The target is a hemerythrin domain-containing protein from Microvirga.

Target sequence: MSRIPVNKTAALSQSDCGALTTETQRVLAVLSEVEACYESDRECLKGWSGPEAIKVRLVEHLDAHHAQEREPLVQRLADLHQQITTASMIQRLRSLQH

Starting minibinder sequence: MTEEDERQFFKAARVLRRHGVNLMEFFLSESGESLAEKERRLKRGAERARRLKDPEERRRVRRAVRVAIRIMRIIAEEEERAA

Predicted starting complex, target first:
């Protein structure tokens, strides 16, 4: 008594959405850490009484470094959102086959 | 301080933050700590990192400490010139 693969395909789509949701949560956690580190670093520099010329350069580089850290995470989230949307669309189409 | 030095500094700061060391707060310490005392504290952190299971992470931490010490010395020299 073996089942037709239809249920297996639906289970794979369900499993894919669960894995994509887990990965999205992981990436969001990393992004949250990046933002918290940036805020902490910016506050430390703001309170630092070091030479103004060095302070300006460090702030400029911090902002550039933060943008470089942030961009791939935002892109990953956009990619994950598209994959989840696609998986949801496939699941909806399969339910319409019945 | 060069653009590459600044890039390496922030890369090192991220590695060390994973291990509980905030380089920015460390630099801004108002404890009266000398440069030599700060360097000793960082080197002790590198010694503890030898216990890490991941050989790549051990290597990253050692490199990060070397970079941090180098940058601290550069900043200290620039502070002397500005004074």
């Amino acid at each position: 008594m073996s089942r037709i693969p239809v249920n297996k395909t639906a289970a794979l789509s369900q499993s894919d959405c669960g894995a994509l949701t887990t990965e999205t949560q992981r990436v969001l956690a990393v992004l949250s850490e990046v933002e918290a580190c940036y805020e902490s670093d910016r506050e430390c520099l703001k309170g630092w009484s070091g030479p103004e010329a060095i302070k300006v350069r460090l702030v400029e580089h911090l902002d550039a470094h933060h943008a470089q850290e942030r961009e791939p995470l935002v892109q990953r989230l956009a990619d994950l959102h598209q994959q989840i949307t696609t998986a949801s669309m496939i699941q909806r189409l399969r339910s319409l086959q019945h | 301080m060069t653009e590459e030095d600044e890039r390496q500094f922030f890369k090192a700061a991220r590695v060390l933050r994973r291990h509980g060391v905030n380089l920015m707060e460390f630099f801004l310490s108002e404890s009266g700590e000398s440069l030599a005392e700060k360097e000793r504290r960082l080197k002790r952190g590198a010694e503890r990192a030898r216990r890490l299971k991941d050989p790549e992470e051990r290597r990253r931490v050692r490199r990060a400490v070397r970079v941090a010490i180098r940058i601290m010395r550069i900043i200290a020299e620039e502070e002397e010139r500005a004074a």

All structures and binding outcomes described here are computed predictions, not measurements.

The first design puts arginine in place of the binder's Glu6, valine in place of Phe10 and asparagine in place of Met24. On the target, Glu6 forms a salt bridge with Arg57 and a hydrogen bond with His61, Phe10 lies against His61, Leu62 and His65, and Met24 rests on Asp41, Cys44 and Leu45. Predicted binding is weaker, and no reliable pose emerges. Charge repulsion and lost nonpolar surface may both contribute.

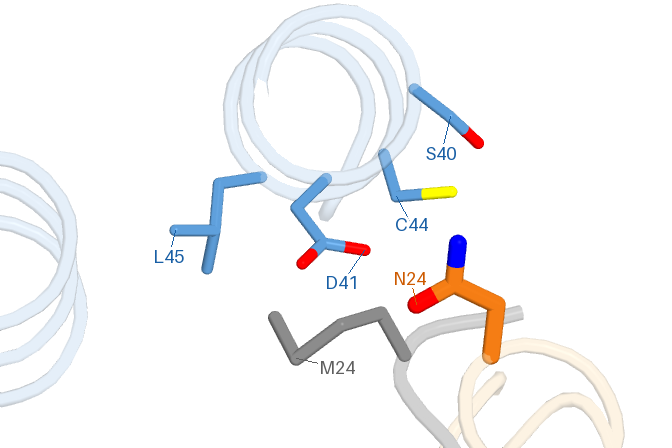
Asparagine in place of Met24, overlaid on the earlier pose near target Asp41, Cys44 and Leu45, with the old side chain gray, the new one orange and target residues blue. In every panel, a dashed line is a polar contact in that particular model; the text counts only contacts that most of the models share.

Again from the start, the binder takes leucine in place of Phe10, tyrosine in place of Arg14 and lysine in place of Arg17. Arg14 pairs with target Glu69, while Arg17 reaches target Cys37, Ser40 and Asp41. This design ranks lower. Its placement is uncertain, but losing an aromatic ring and a salt bridge is a plausible cost.

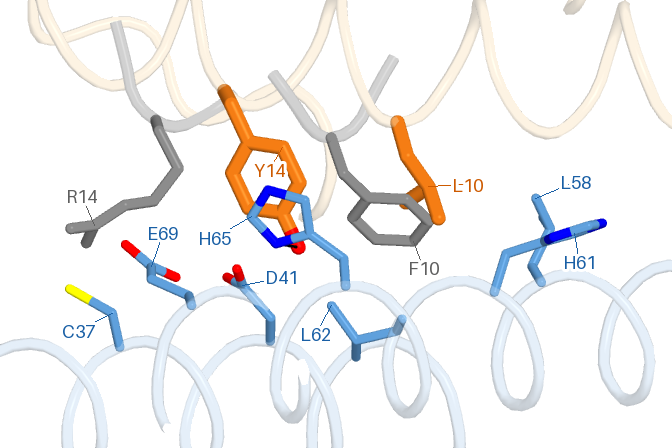
Leucine in place of Phe10 and tyrosine in place of Arg14, with target His61, Leu62, His65 and Glu69.

Aspartate in place of Asn22 and serine in place of Ala82 alter the binder's fringe, where Asn22 grazes target Ser40 and Asp41, and Ala82 grazes target Pro51. The ranking hardly moves, and the starting design is kept. The pose is unresolved, though such marginal contacts may have little to lose.

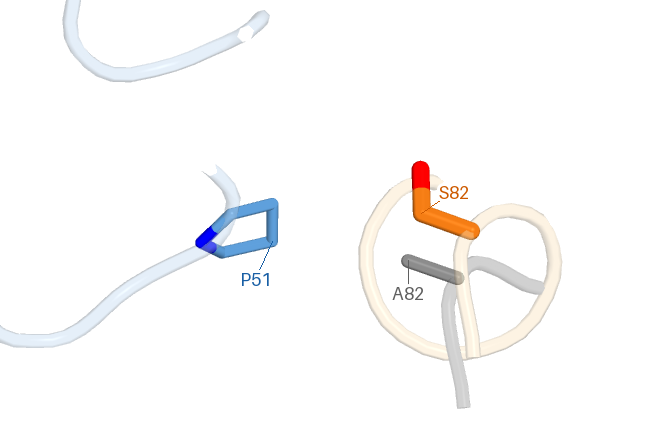
Serine in place of Ala82, beside target Pro51.

The next design has tyrosine in place of Phe10, leucine in place of Glu25 and valine in place of Glu78. Besides the Phe10 site, this affects Glu25, which brushes target Cys44, and Glu78, which meets target Ile54 and pairs with Arg57. The result is inferior by the score. With no dependable pose, the added hydroxyl and the lost charges cannot be judged separately.

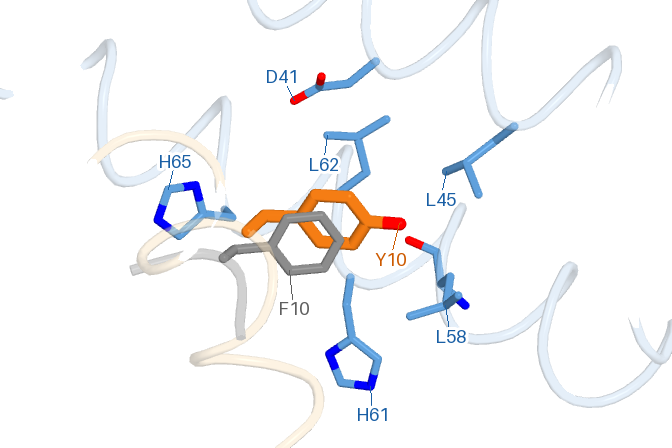
Tyrosine in place of Phe10, among target Leu58, His61, Leu62 and His65.

Tyrosine in place of Phe10 returns, now with lysine in place of Arg17 and leucine in place of Ile75, a binder residue at the edge of target Trp48 and Ile54. These mutations are predicted to diminish binding, and the binder's position is unclear. Both tyrosine designs lose ground, hinting that a hydroxyl suits the site near target Leu62 poorly, although neither tests it alone.

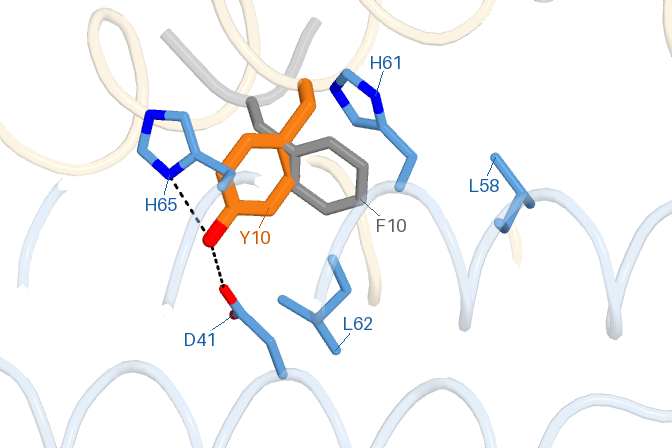
Tyrosine in place of Phe10, with target Asp41, His61, Leu62 and His65.

Near the binder's amino terminus come lysine in place of Glu3 and proline in place of Arg7. Glu3 only skims target His61, to which Arg7 makes a hydrogen bond involving the backbone. Predicted binding is essentially unchanged, and neither mutation is kept. Proline usually disturbs a helix, and the uncertain pose does not explain its tolerance here.

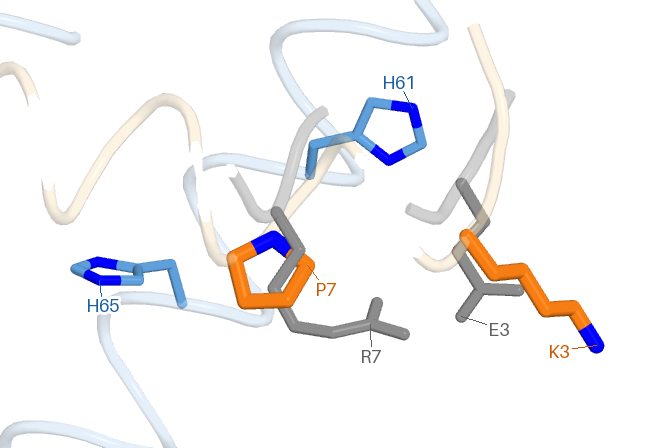
Proline in place of Arg7 and lysine in place of Glu3, near target His61 and His65.

Another design uses asparagine in place of both Glu6 and Arg17, and isoleucine in place of Glu25. The first two are the salt-bridge partners of target Arg57 and Asp41, while Glu25 sits loosely by target Cys44. It ranks lower and finds no settled pose. Short, neutral asparagines probably remove the charge pairs without offering much in return.

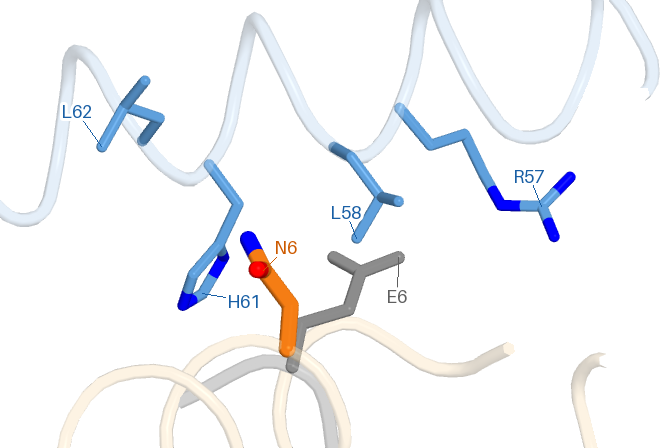
Asparagine in place of Glu6, overlaid on the earlier pose near target Arg57, Leu58, His61 and Leu62.

The binder's first helix next receives glutamate in place of Arg7, phenylalanine in place of Arg17 and tyrosine in place of His19. Arg7 contacts target His61, Arg17 contacts target Cys37, Ser40 and Asp41, and His19 has no lasting partner. Predicted binding is much stronger, making this the best design so far, and all three mutations are carried forward.

Glu7 hydrogen-bonds to target His61 and His65, Phe17 covers target Ala36, Cys37 and Ser40, and Tyr19 stays off the interface. Elsewhere, binder Arg18 gains a salt bridge to target Glu33, while binder Glu78 loses its bridge to target Arg57. A flat nonpolar ring probably suits the small alanine and cysteine side chains, and a carboxylate can accept hydrogen bonds from histidines, but no mutation can be credited alone.

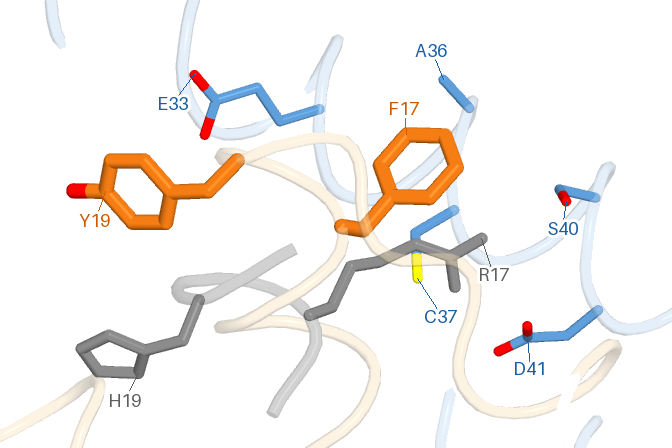
Phenylalanine in place of Arg17 and tyrosine in place of His19, with target Ala36, Cys37 and Ser40.

On this new background come lysine in place of Glu3, glutamine in place of Lys11 and histidine in place of Phe17. Glu3 now leans on target His61, Lys11 on target His65, and Phe17 on the patch around target Cys37. The design ranks far lower, with no trustworthy pose. Histidine keeps a ring but is smaller and more polar, so it may cover that patch poorly.

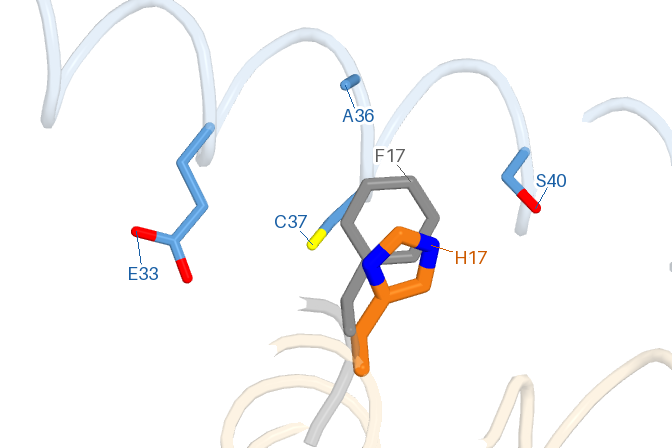
Histidine in place of Phe17, by target Ala36, Cys37 and Ser40.

Tyrosine in place of Glu7, leucine in place of Arg14 and tyrosine in place of Asn22 change three polar binder residues. Glu7 bonds to target His61 and His65, Arg14 bridges to target Glu33 and Glu69, and Asn22 bonds to target Ser40. The modelled interface deteriorates sharply and no firm pose remains. Leucine cannot pair with acidic residues, and the bulky tyrosines may be unable to reproduce the hydrogen bonds.

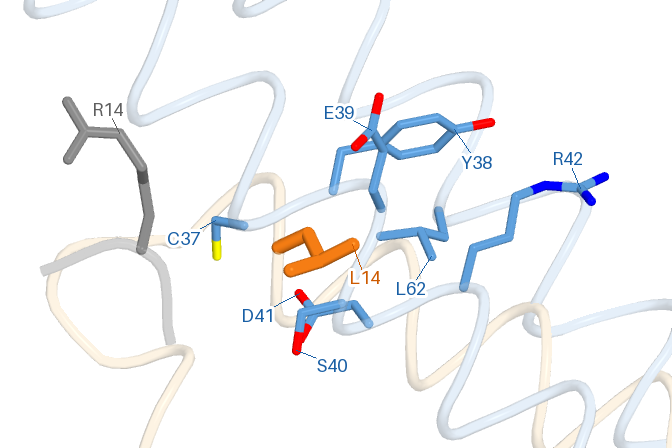
Leucine in place of Arg14, overlaid on the earlier pose near target Cys37, Tyr38 and Asp41.

The following design carries histidine in place of Ala13, serine in place of Asn22 and serine in place of Leu28. Ala13 lightly touches target Cys37 and Asp41, Asn22 bonds to target Ser40, and Leu28 nestles against target Cys44, Leu45 and Trp48. Predicted binding is far weaker. The pose is uncertain, but serine would leave that hydrophobic patch largely uncovered, and histidine may crowd the interface.

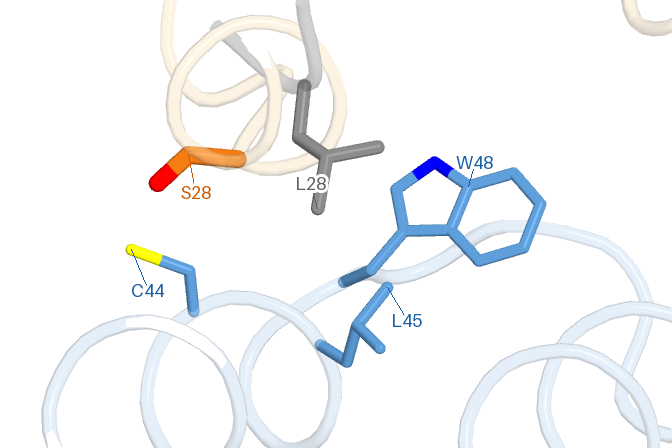
Serine in place of Leu28, facing target Cys44, Leu45 and Trp48.

Aspartate in place of Asn22 and lysine in place of Leu28 put charges at the binder's contacts with target Ser40 and the Trp48 patch. By the score, this design is markedly inferior, and it lacks a convincing pose. Burying lysine's charge is a likely cost. The aspartate made little difference earlier, but Asn22 then had no hydrogen bond to lose.

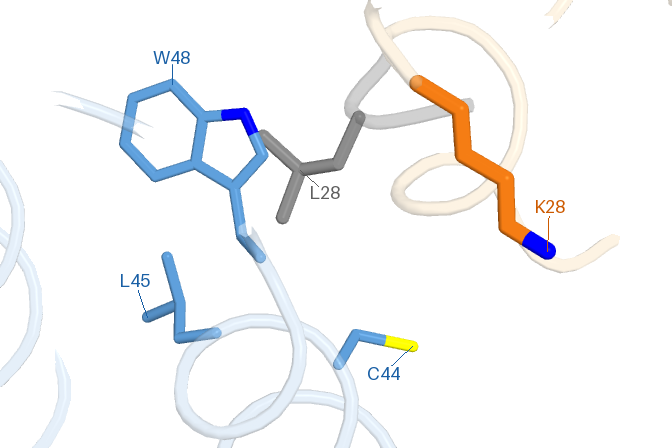
Lysine in place of Leu28, overlaid on the earlier pose at target Cys44, Leu45 and Trp48.

Glycine in place of Leu28 is paired with histidine in place of Glu30, a binder loop residue that hydrogen-bonds to target Ser49. The pair is predicted to diminish binding greatly, leaving the placement unresolved. Glycine offers target Trp48 no side chain and tends to loosen a helix, and the loop's hydrogen bond may also be lost.

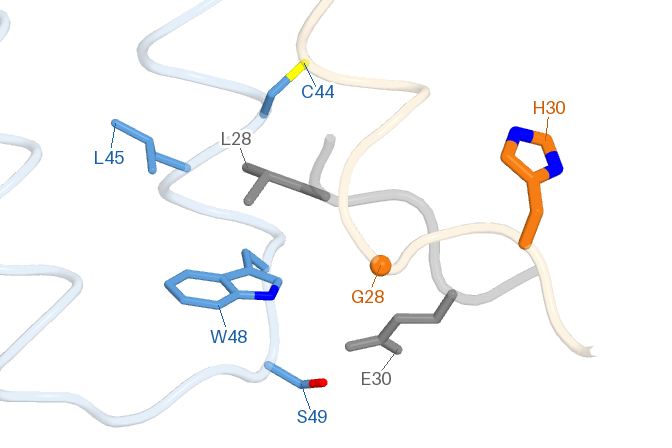
Glycine in place of Leu28 and histidine in place of Glu30, overlaid on the earlier pose near target Trp48 and Ser49.

Next come tyrosine in place of Glu6 and valine in place of Glu79. Glu6 pairs with target Arg57 and touches Leu58 and His61, whereas Glu79 makes no consistent contact in the best design so far. The modelled interface improves, and both mutations are kept in the new best design so far.

Tyr6 lies along target Arg57, Leu58 and His61, and Val79 meets target Trp48, Pro51 and Ile54. Binder Phe10 now reaches target Leu58 as well, although binder Glu7 loses its bond to target His61. The added nonpolar contact seems to outweigh the lost polar interactions, but the share of each mutation is unknown.

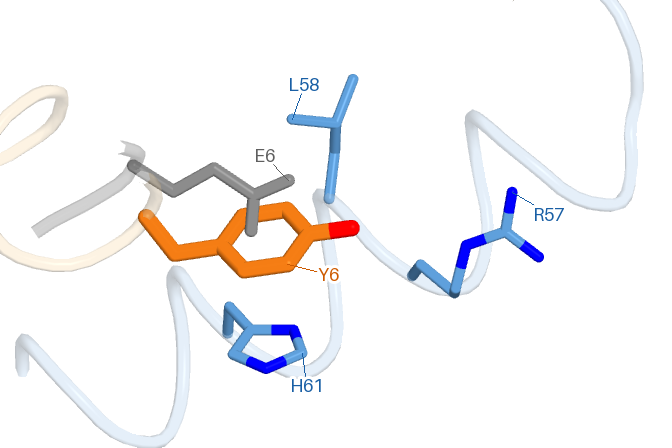
Tyrosine in place of Glu6, with target Arg57, Leu58 and His61.

This design then takes methionine in place of Phe10, serine in place of Lys11 and glutamine in place of Leu28. Phe10 spans target Leu58, His61, Leu62 and His65, Lys11 just brushes target His65, and Leu28 covers the target's Trp48 patch. The ranking falls steeply, and no credible pose is found. A flexible chain replacing a ring and a polar amide replacing leucine could each weaken hydrophobic packing.

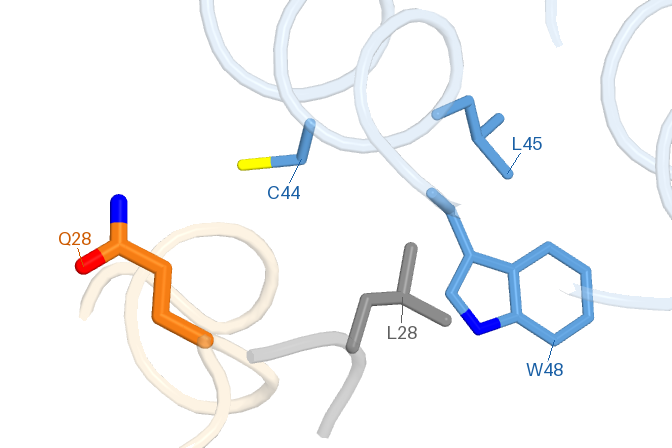
Glutamine in place of Leu28, overlaid on the earlier pose by target Cys44, Leu45 and Trp48.

Phenylalanine in place of both Tyr6 and Glu7, with serine in place of Phe10, rearranges the binder's rings along the target helix running from Arg57 to His65. Predicted binding is much weaker. Ser10 and Phe7 touch only target His65, and the Glu7 hydrogen bond is gone. Phe6 leaves target Arg57 and extends toward Leu62 and His65, but apparently cannot compensate.

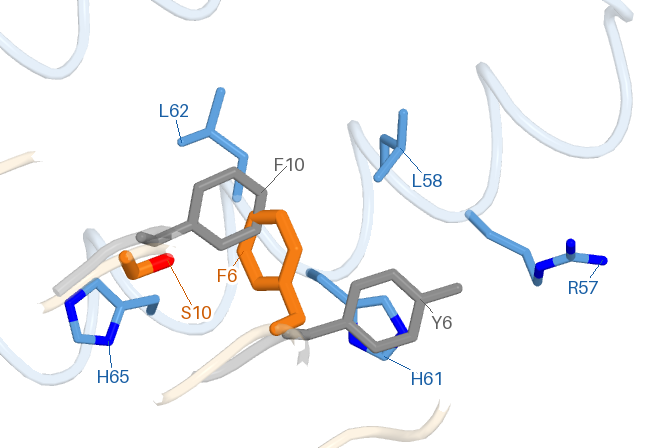
Phenylalanine in place of Tyr6 and serine in place of Phe10, with target Arg57, His61, Leu62 and His65.

Leucine in place of Tyr6, valine in place of Ala13 and methionine in place of Leu28 alter the contacts near target Arg57, Cys37 and Trp48, respectively. The design ranks about level, so the best design so far stands. Leu6 retains target Arg57 and His61, Val13 remains marginal, and Met28 retains target Leu45 and Trp48. Preserved hydrophobic character, perhaps helped by new contacts from binder Met1 and Glu3 to target Arg57, may explain the tolerance.

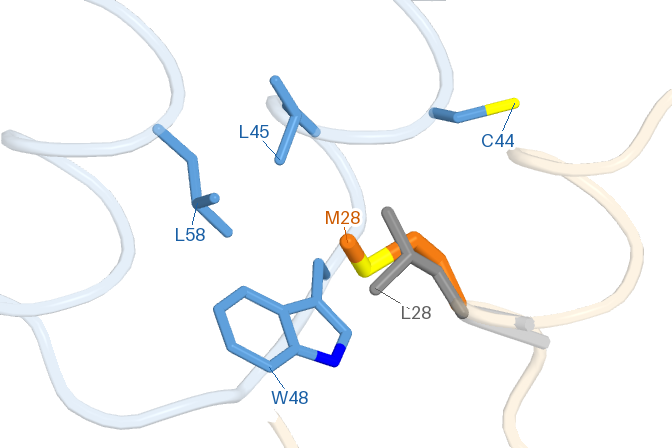
Methionine in place of Leu28, with target Cys44, Leu45 and Trp48.

The best design overall carries Tyr6, Glu7, Phe17, Tyr19 and Val79. It ranks far higher than the start, and its interface is predicted with confidence.

Final sequence: MTEEDYEQFFKAARVLFRYGVNLMEFFLSESGESLAEKERRLKRGAERARRLKDPEERRRVRRAVRVAIRIMRIIAEEVERAA

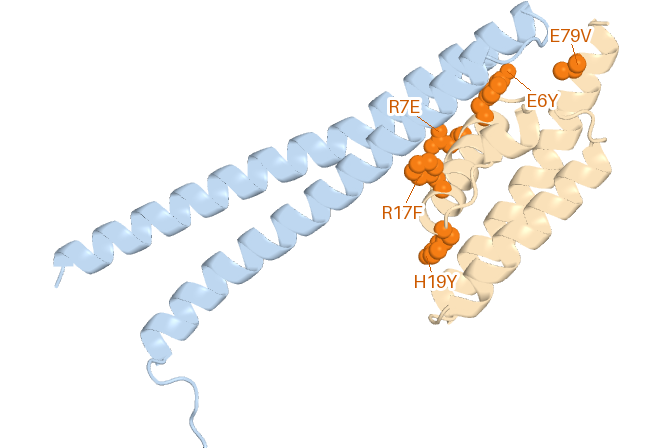
The final complex, with the target pale blue, the binder pale orange and side chains that differ from the start as orange spheres.

The predictions favor a binder that covers the target's nonpolar patches, although every mutation was tested alongside others. Binder Phe10 occupies the site formed by target Leu58, His61, Leu62 and His65, with tyrosine, or possibly leucine, beside it at position 6. Binder Phe17 covers target Ala36 and Cys37. Binder Met24 and a sizeable hydrophobic residue at 28, leucine or methionine, cover the target surface from Cys44 to Trp48, and binder Val79 extends the coverage to target Pro51 and Ile54.

Around these patches, the predictions favor matched polar partners: binder Arg14 and Arg18 for target Glu69 and Glu33, binder Glu3 and Glu7 for target His61 and His65, and binder Asn22 and Glu30 for target Ser40 and Ser49. They argue against replacing the binder's Phe10, removing the charge at 14, putting a polar residue at 17, or placing anything tiny, polar or charged at 28.